Client: The target is the flagellar basal body rod protein FlgB from Planctomycetota.

Target sequence: MLNRLFGAGSLSALETMLRFSTERQRVIATNLANVDTRGYRARDLSEGDFRRALDGAFAGRGVPGAFDVREAEDAGALKPGGNNVDLESETAKMVRNGLLHGTAATLLAHQFSLLREAVAGHVIS

Starting minibinder: MSRRERRRRLRRERKKALEEMLSYANGILAAFRMVRDMFGSSEERDKGIESIERDIEEVKKALREV

Backbone model:
């Protein structure tokens, strides 16, 4: 019964969220660092790839190893100089991604703490 | 420790474990609902949410029996 709460689906979903958000944070930070770089084109991970990976996690198919980095589908208009980084859009993505990352990290830490207490209780008894 | 004291200790430990499981389960449910809000729903993810909702109700029921 309680194994459903800690089953492969929920744990895999949290790990998928953490992997996606960790990789995406680095890509978004790089875009922001290049907001004024001539010829720079914004990059991102695919939210479609994330949704499919999350569906797979809930179906018990495990956690993907990596997410492909691609040109951003929602990049801003091409500016003079060939750069398409939209500062406001990238900042909004960074905030949303940070929430996803923090949530996944917190819940994975909570699950580990619960597992550690169960092991300690077993040894004591 | 008497048999009666051992039984009380075990009930307190069971209650604490169930409360911690409930706290974690509520967090998981909130996170998956947040993901649904951010990225949309799917059949697989809705089934996952429903499974967590059922687990929460089972934990609540077990807590009432402690």
């Amino acid at each position: 019964m309680l194994n459903r709460l800690f089953g492969a689906g929920s744990l895999s979903a949290l790990e998928t969220m953490l992997r996606f958000s960790t990789e995406r944070q680095r890509v978004i930070a790089t875009n922001l660092a290049n907001v004024d770089t001539r010829g720079y084109r914004a990059r991102d991970l695919s939210e479609g790839d994330f949704r499919r990976a999350l569906d797979g996690a809930f179906a018990g198919r495990g956690v993907p190893g990596a997410f492909d980095v691609r040109e951003a589908e929602d990049a801003g208009a091409l500016k003079p100089g060939g750069n398409n980084v939209d500062l406001e859009s990238e900042t909004a993505k960074m905030v949303r991604n940070g929430l996803l990352h923090g949530t996944a990290a917190t819940l994975l830490a909570h699950q580990f703490s619960l597992l550690r207490e169960a092991v300690a209780g077993h040894v004591i008894s | 420790m008497s048999r009666r004291e051992r039984r009380r200790r075990l009930r307190r430990e069971r209650k604490k474990a169930l409360e911690e499981m409930l706290s974690y389960a509520n967090g998981i449910l909130a996170a998956f609902r947040m993901v649904r809000d951010m990225f949309g729903s799917s059949e697989e993810r809705d089934k996952g949410i429903e499974s967590i909702e059922r687990d929460i109700e089972e934990v609540k029921k077990a807590l009432r029996e402690v």

Consultant: All structures and outcomes here are computed predictions, not measurements.

Client: Does F39V+S42N+E44I lose or gain affinity relative to the starting design?

Consultant: It loses a great deal of predicted affinity. Originally, binder F39 rests against target E47, F50, R51 and L100, while binder S42 hydrogen-bonds to target D55 and binder E44 lies against it. The variant cannot be placed reliably, so its contacts are unknown and no single replacement takes the blame.

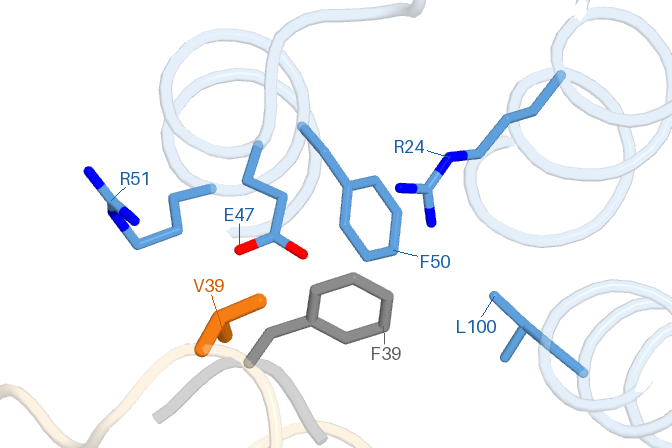
F39V, with the old side chain gray, the new one orange, and target residues including E47, F50, R51 and L100 blue. Each close-up shows one of several predicted models, with close polar atoms joined by dashes; only those that persist from model to model count as bonds in the text.

Client: Tell me if E44M compromises binding.

Consultant: No, predicted binding is intact. In the binder's second helix, methionine keeps the contact with target D55 and also reaches F58 and A59. That brings no clear benefit, so the starting design stays.

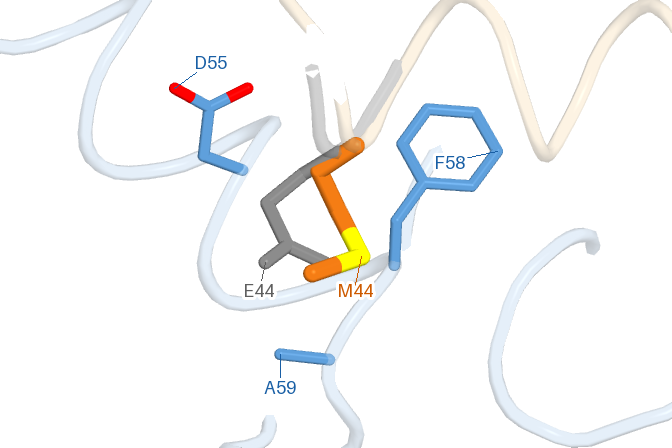
E44M beside target D55, F58 and A59.

Client: Does R7E improve affinity?

Consultant: No, modelled affinity is steady. Neither side chain makes lasting contact with the target from this spot in the first helix, which probably explains why reversing the charge matters little.

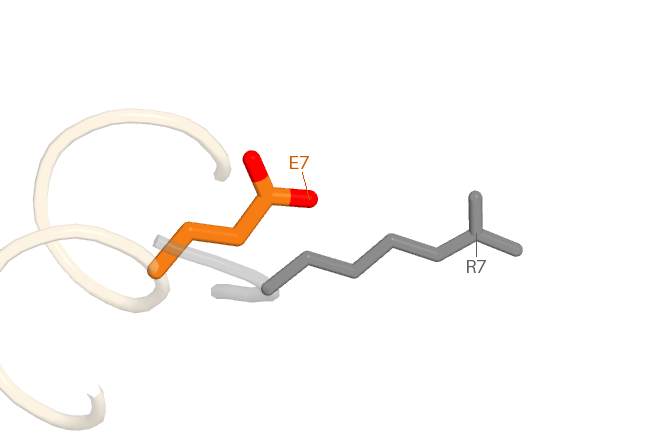
R7E, with no target residue near enough to draw.

Client: Say whether M38V+F39V+E58W raises binding.

Consultant: It doesn't; it lowers predicted binding sharply. Beforehand, binder M38 touches target L99, binder F39 covers the patch around target F50, and binder E58 meets target M1. No dependable arrangement emerges afterwards. F39V recurs from the first round, making the loss of the ring a suspect, though it is not isolated.

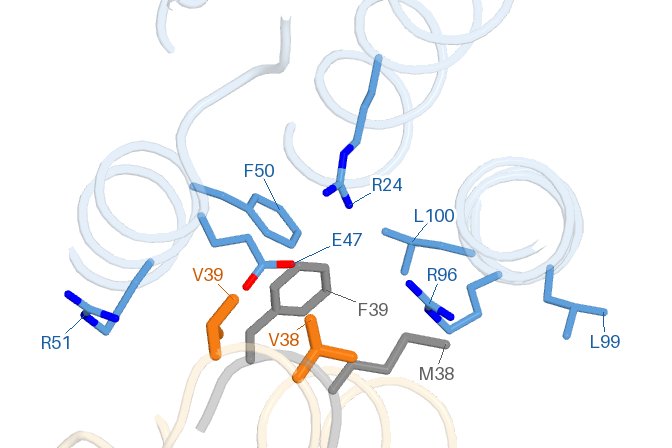
F39V and M38V near target F50, R51, L99 and L100.

Client: What is the impact of S23T+F39W+I52Y on binding strength?

Consultant: Computed binding strength decreases greatly. Binder position 23 still only grazes target H110. Tryptophan keeps the phenylalanine's partners and adds a hydrogen bond to target E47. Tyrosine hydrogen-bonds to the backbone of target L5, while binder D55 loses its own bond there. These contacts don't explain so large a drop.

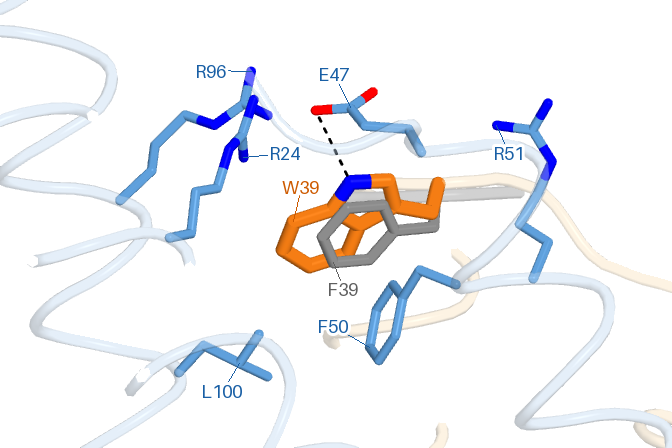
F39W among target E47, F50, R51 and L100.

Client: Does F32I+M34I+R54K lose or gain affinity?

Consultant: It is predicted to lose heavily. Binder F32 normally lies against target A13 and F58, and binder M34 against target L99, L100 and T103; binder R54 has no lasting partner. The new complex is too uncertain to read. Isoleucine, branched near the backbone, may fit these patches poorly, but the effects cannot be separated.

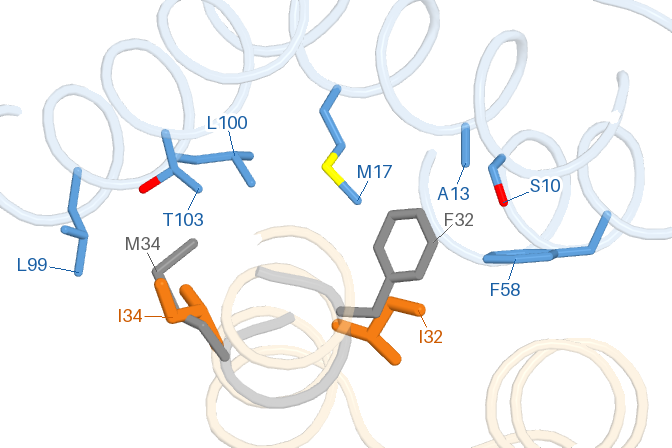
M34I and F32I near target A13, F58, L99, L100 and T103.

Client: Does Y24F+E44P+R45L compromise binding?

Consultant: Yes, modelled binding is compromised. Binder positions 24, 25 and 52 all lose touch with target L5. Leucine keeps target F58 but gives up the arginine's contact with L54 and salt bridge to D55, while proline touches target D55 and F58. New hydrogen bonds from the binder's backbone to target R51 apparently don't compensate.

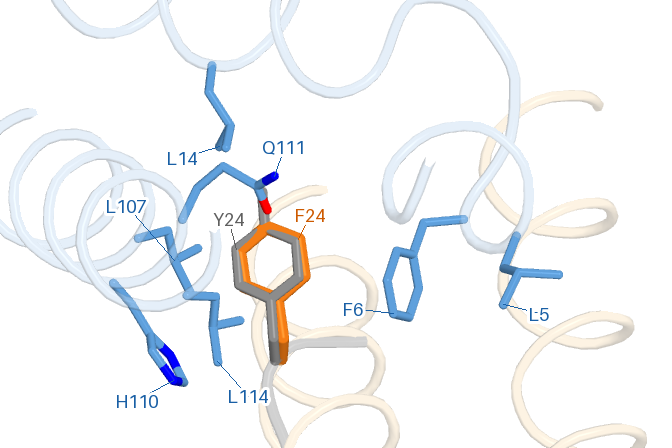
Y24F among target L5, F6, L107, H110, Q111 and L114.

Client: Does E20N+S42T+E44P improve affinity?

Consultant: No, expected affinity drops steeply. Asparagine removes a negative charge near target E117, threonine keeps the binder loop's hydrogen bond to target D55, and proline rests against that same aspartate. The contacts look harmless and leave the loss unexplained.

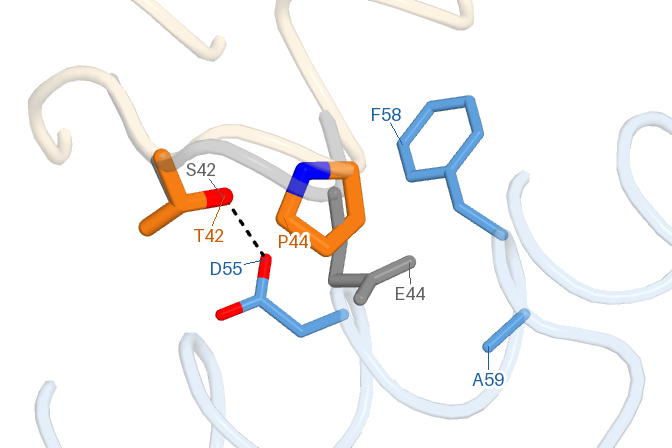
E44P and S42T beside target D55, F58 and A59.

Client: Say whether E44V+R45V+S51Y raises binding.

Consultant: It doesn't; predicted binding falls a long way. The replacements remove binder R45's salt bridge to target D55 and put a large ring where binder S51 only brushes target R4. Adjacent valines may also weaken the second helix, but without a trustworthy placement that is conjecture.

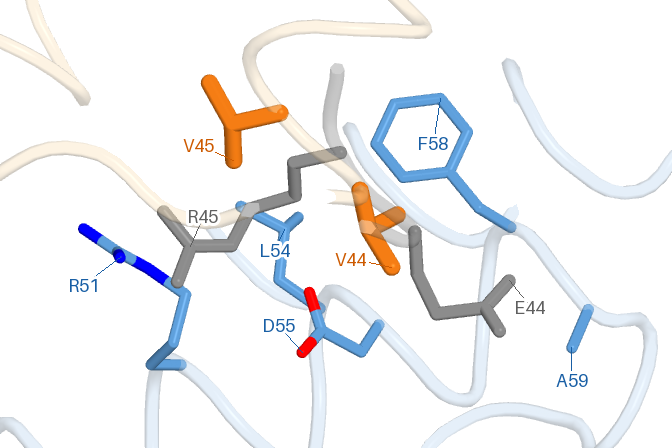
E44V and R45V near target L54, D55 and F58.

Client: How does S23K+A25Y+I52L affect binding strength?

Consultant: Predicted binding strength decreases. Tyrosine touches target L5 as alanine did, but leucine loses that contact and lysine finds no stable partner. Binder Y24 gains a hydrogen bond to target L107's backbone, while binder I28 leaves target L14 and binder D55 loses its bond to target L5. The packing around L5 may be disturbed.

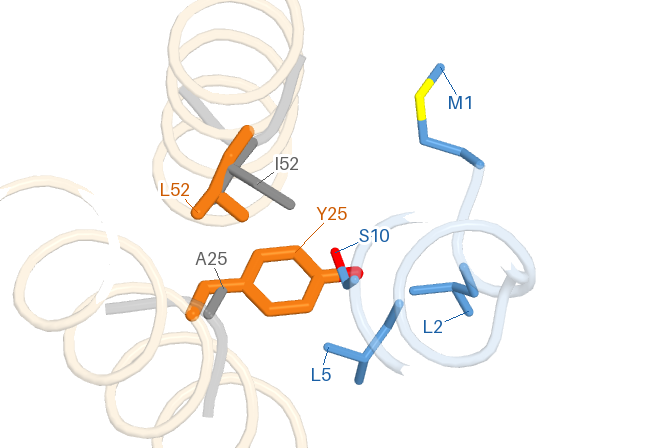
A25Y and I52L near target M1, L2, L5 and S10.

Client: Does R45L alone lose or gain affinity?

Consultant: Neither, by the prediction. Leucine stays against target F58 while giving up L54 and the salt bridge to target D55. Elsewhere, binder F39's backbone gains a hydrogen bond to target R51, and some contacts with target L5 disappear. The salt bridge seems dispensable here. The start remains the best design so far.

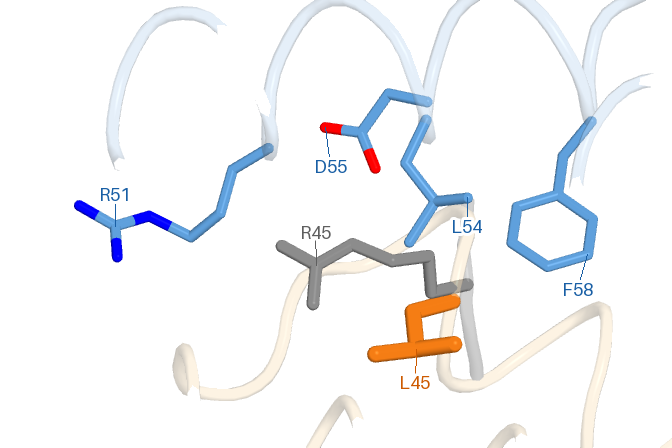
R45L beside target R51, L54, D55 and F58.

Client: Tell me if A17M+E44P+V59L compromises binding.

Consultant: It doesn't; it strengthens predicted binding, and this becomes the best design so far. Methionine reaches target A118 where alanine had no lasting contact, and leucine settles against target L2, which valine only skimmed. Proline keeps the contact with target D55. Added hydrophobic contact plausibly helps, though no single replacement can be credited. All three carry forward.

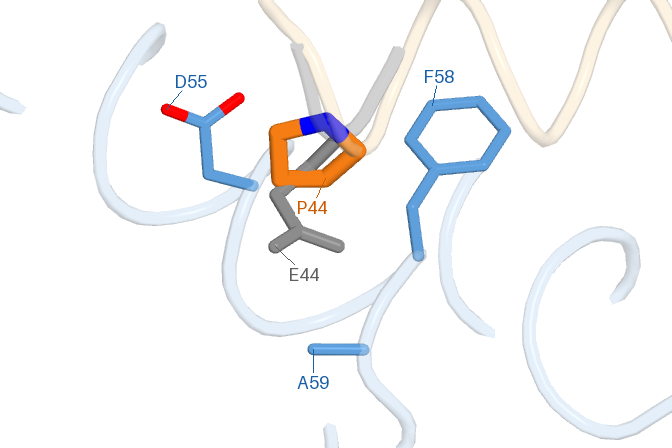
E44P beside target D55, F58 and A59.

Client: Does adding S42T improve that design's affinity?

Consultant: No, computed affinity drops sharply. Threonine keeps the hydrogen bond to target D55 and presses against it, and binder D55 gains a salt bridge to target R4, so the contacts don't explain the loss. Perhaps the loop cannot comfortably hold the extra methyl group, which would also fit the earlier round containing S42T.

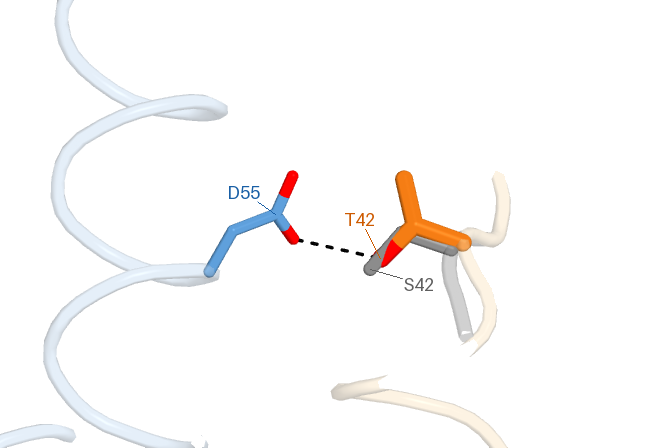
S42T beside target D55.

Client: Say whether I52Y raises binding.

Consultant: It doesn't; it lowers modelled binding. Isoleucine's hydrophobic contact with target L5 gives way to a hydrogen bond with target S10. Both rounds with tyrosine here give it a hydrogen bond yet fare worse, suggesting that the site prefers isoleucine's shape.

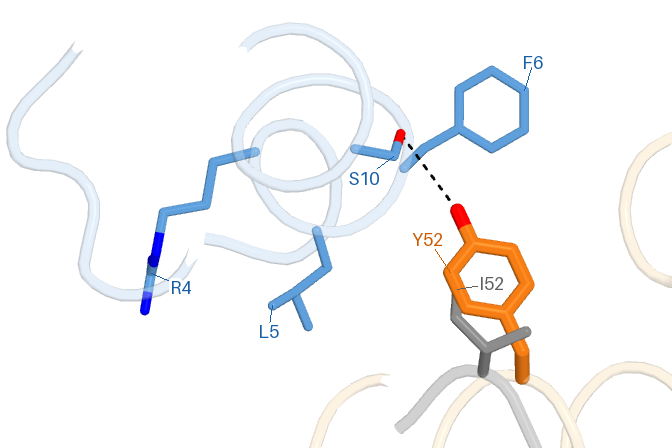
I52Y near target R4, L5, F6 and S10.

Client: Identify the impact of R45A on binding strength.

Consultant: Predicted binding strength decreases. Arginine lies along target R51, L54 and F58 and pairs with target D55, whereas alanine keeps only F58. Binder F39 also loses target R51. Since leucine is tolerated in the starting design, side-chain bulk may matter more here than charge.

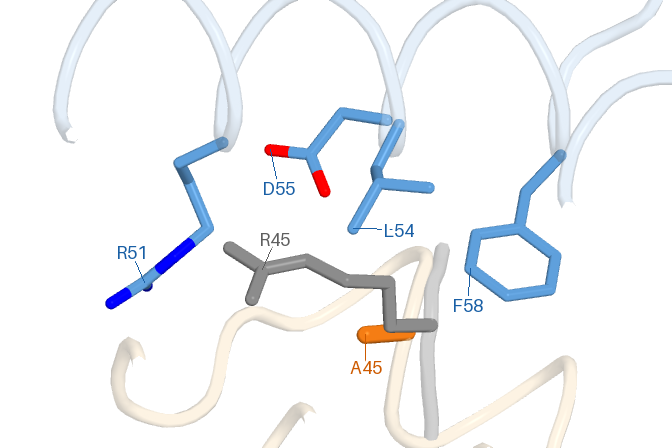
R45A beside target R51, L54, D55 and F58.

Client: Does M21L lose or gain affinity relative to the best design so far?

Consultant: Neither gain nor loss is predicted. Leucine keeps target L2 and adds F6, but binder M17 loses target A118. The changes may offset each other, and the replacement is not kept.

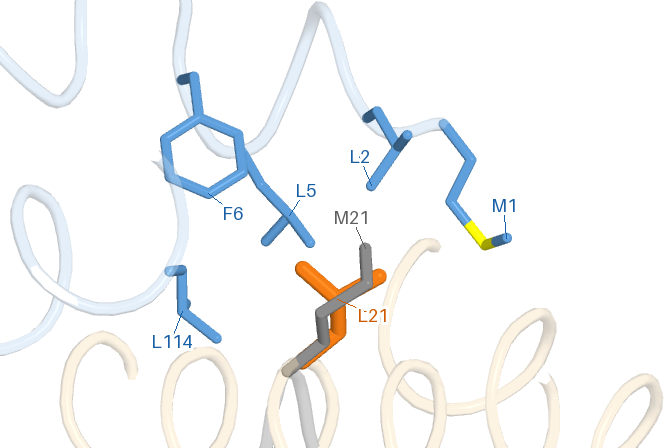
M21L near target M1, L2, L5, F6 and L114.

Client: Does F39R compromise binding?

Consultant: Yes, predicted binding is severely compromised. Arginine abandons the phenylalanine's patch and merely brushes target E47. The binder shifts, making some new contacts, but its V35 leaves target M17, its F32 leaves target S10, and its S42 loses the hydrogen bond to target D55. A charged side chain probably suits the nonpolar surface of target F50 and L100 poorly.

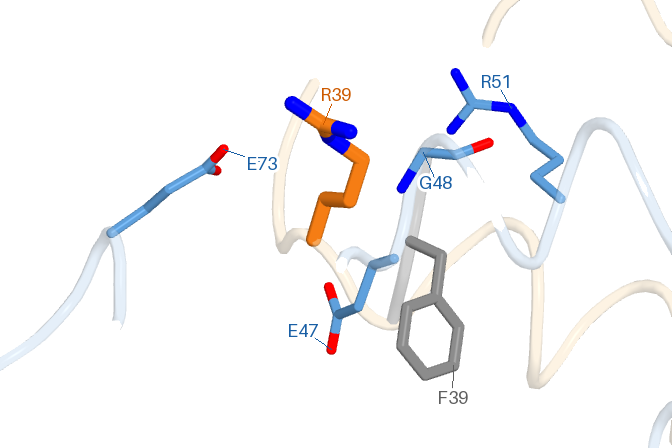
F39R, with the old binder overlaid on the new pose, near target E47, G48, R51 and E73.

Client: Does D55I in the binder improve affinity?

Consultant: Yes, predicted affinity improves, and the replacement is kept. Aspartate touched target L5 and hydrogen-bonded to its backbone; isoleucine gives up that bond and lies against both R4 and L5. Binder E58 also gains a salt bridge to target R4. A nonpolar side chain likely better matches the leucine and the arginine's carbon stalk.

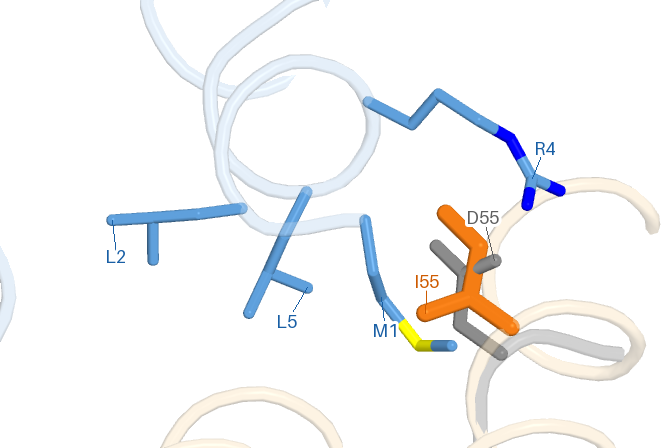
Binder D55I beside target M1, L2, R4 and L5.

Client: Which design is best overall?

Consultant: The one carrying A17M+E44P+D55I+V59L. It is predicted to bind better than the start, and its interface is modelled with confidence.

Final sequence: MSRRERRRRLRRERKKMLEEMLSYANGILAAFRMVRDMFGSSEPRDKGIESIERIIEELKKALREV

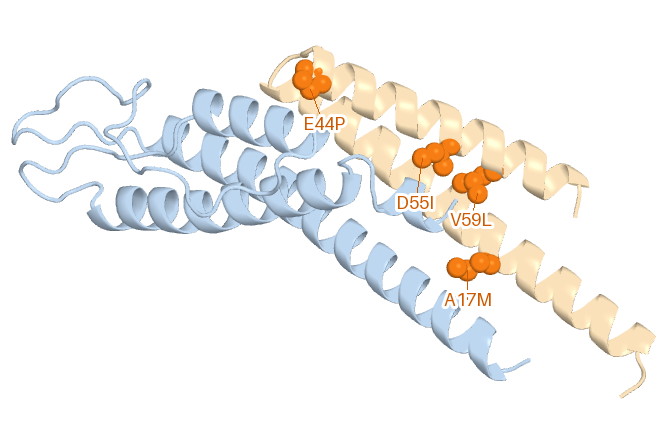
The final complex, with the target pale blue, the binder pale orange and side chains that differ from the start as orange spheres.

Client: What does this target want from a binder?

Consultant: The predictions favor a long hydrophobic face on the first helix. Binder Y24 sits among target L5, F6, L107 and L114, with binder I28, F32, M34 and V35 continuing the strip. At binder position 39, phenylalanine suits the patch around target F50 and L100. Arginine fares far worse there, as do combinations containing valine or tryptophan.

Near target D55 and F58, they favor serine at binder position 42 and a substantial side chain, arginine or leucine, at 45. Position 44 accepts glutamate, methionine or proline.

Around the target's N-terminus, they favor isoleucine at binder positions 52 and 55, methionine or leucine at 21, and binder E58 paired with target R4. Binder M17 and L59, introduced together with P44, extend the nonpolar contact toward the target's two ends.

They disfavor threonine at binder position 42, alanine at 45 and tyrosine at 52, and give no reason to trade a good hydrophobic fit for an extra hydrogen bond.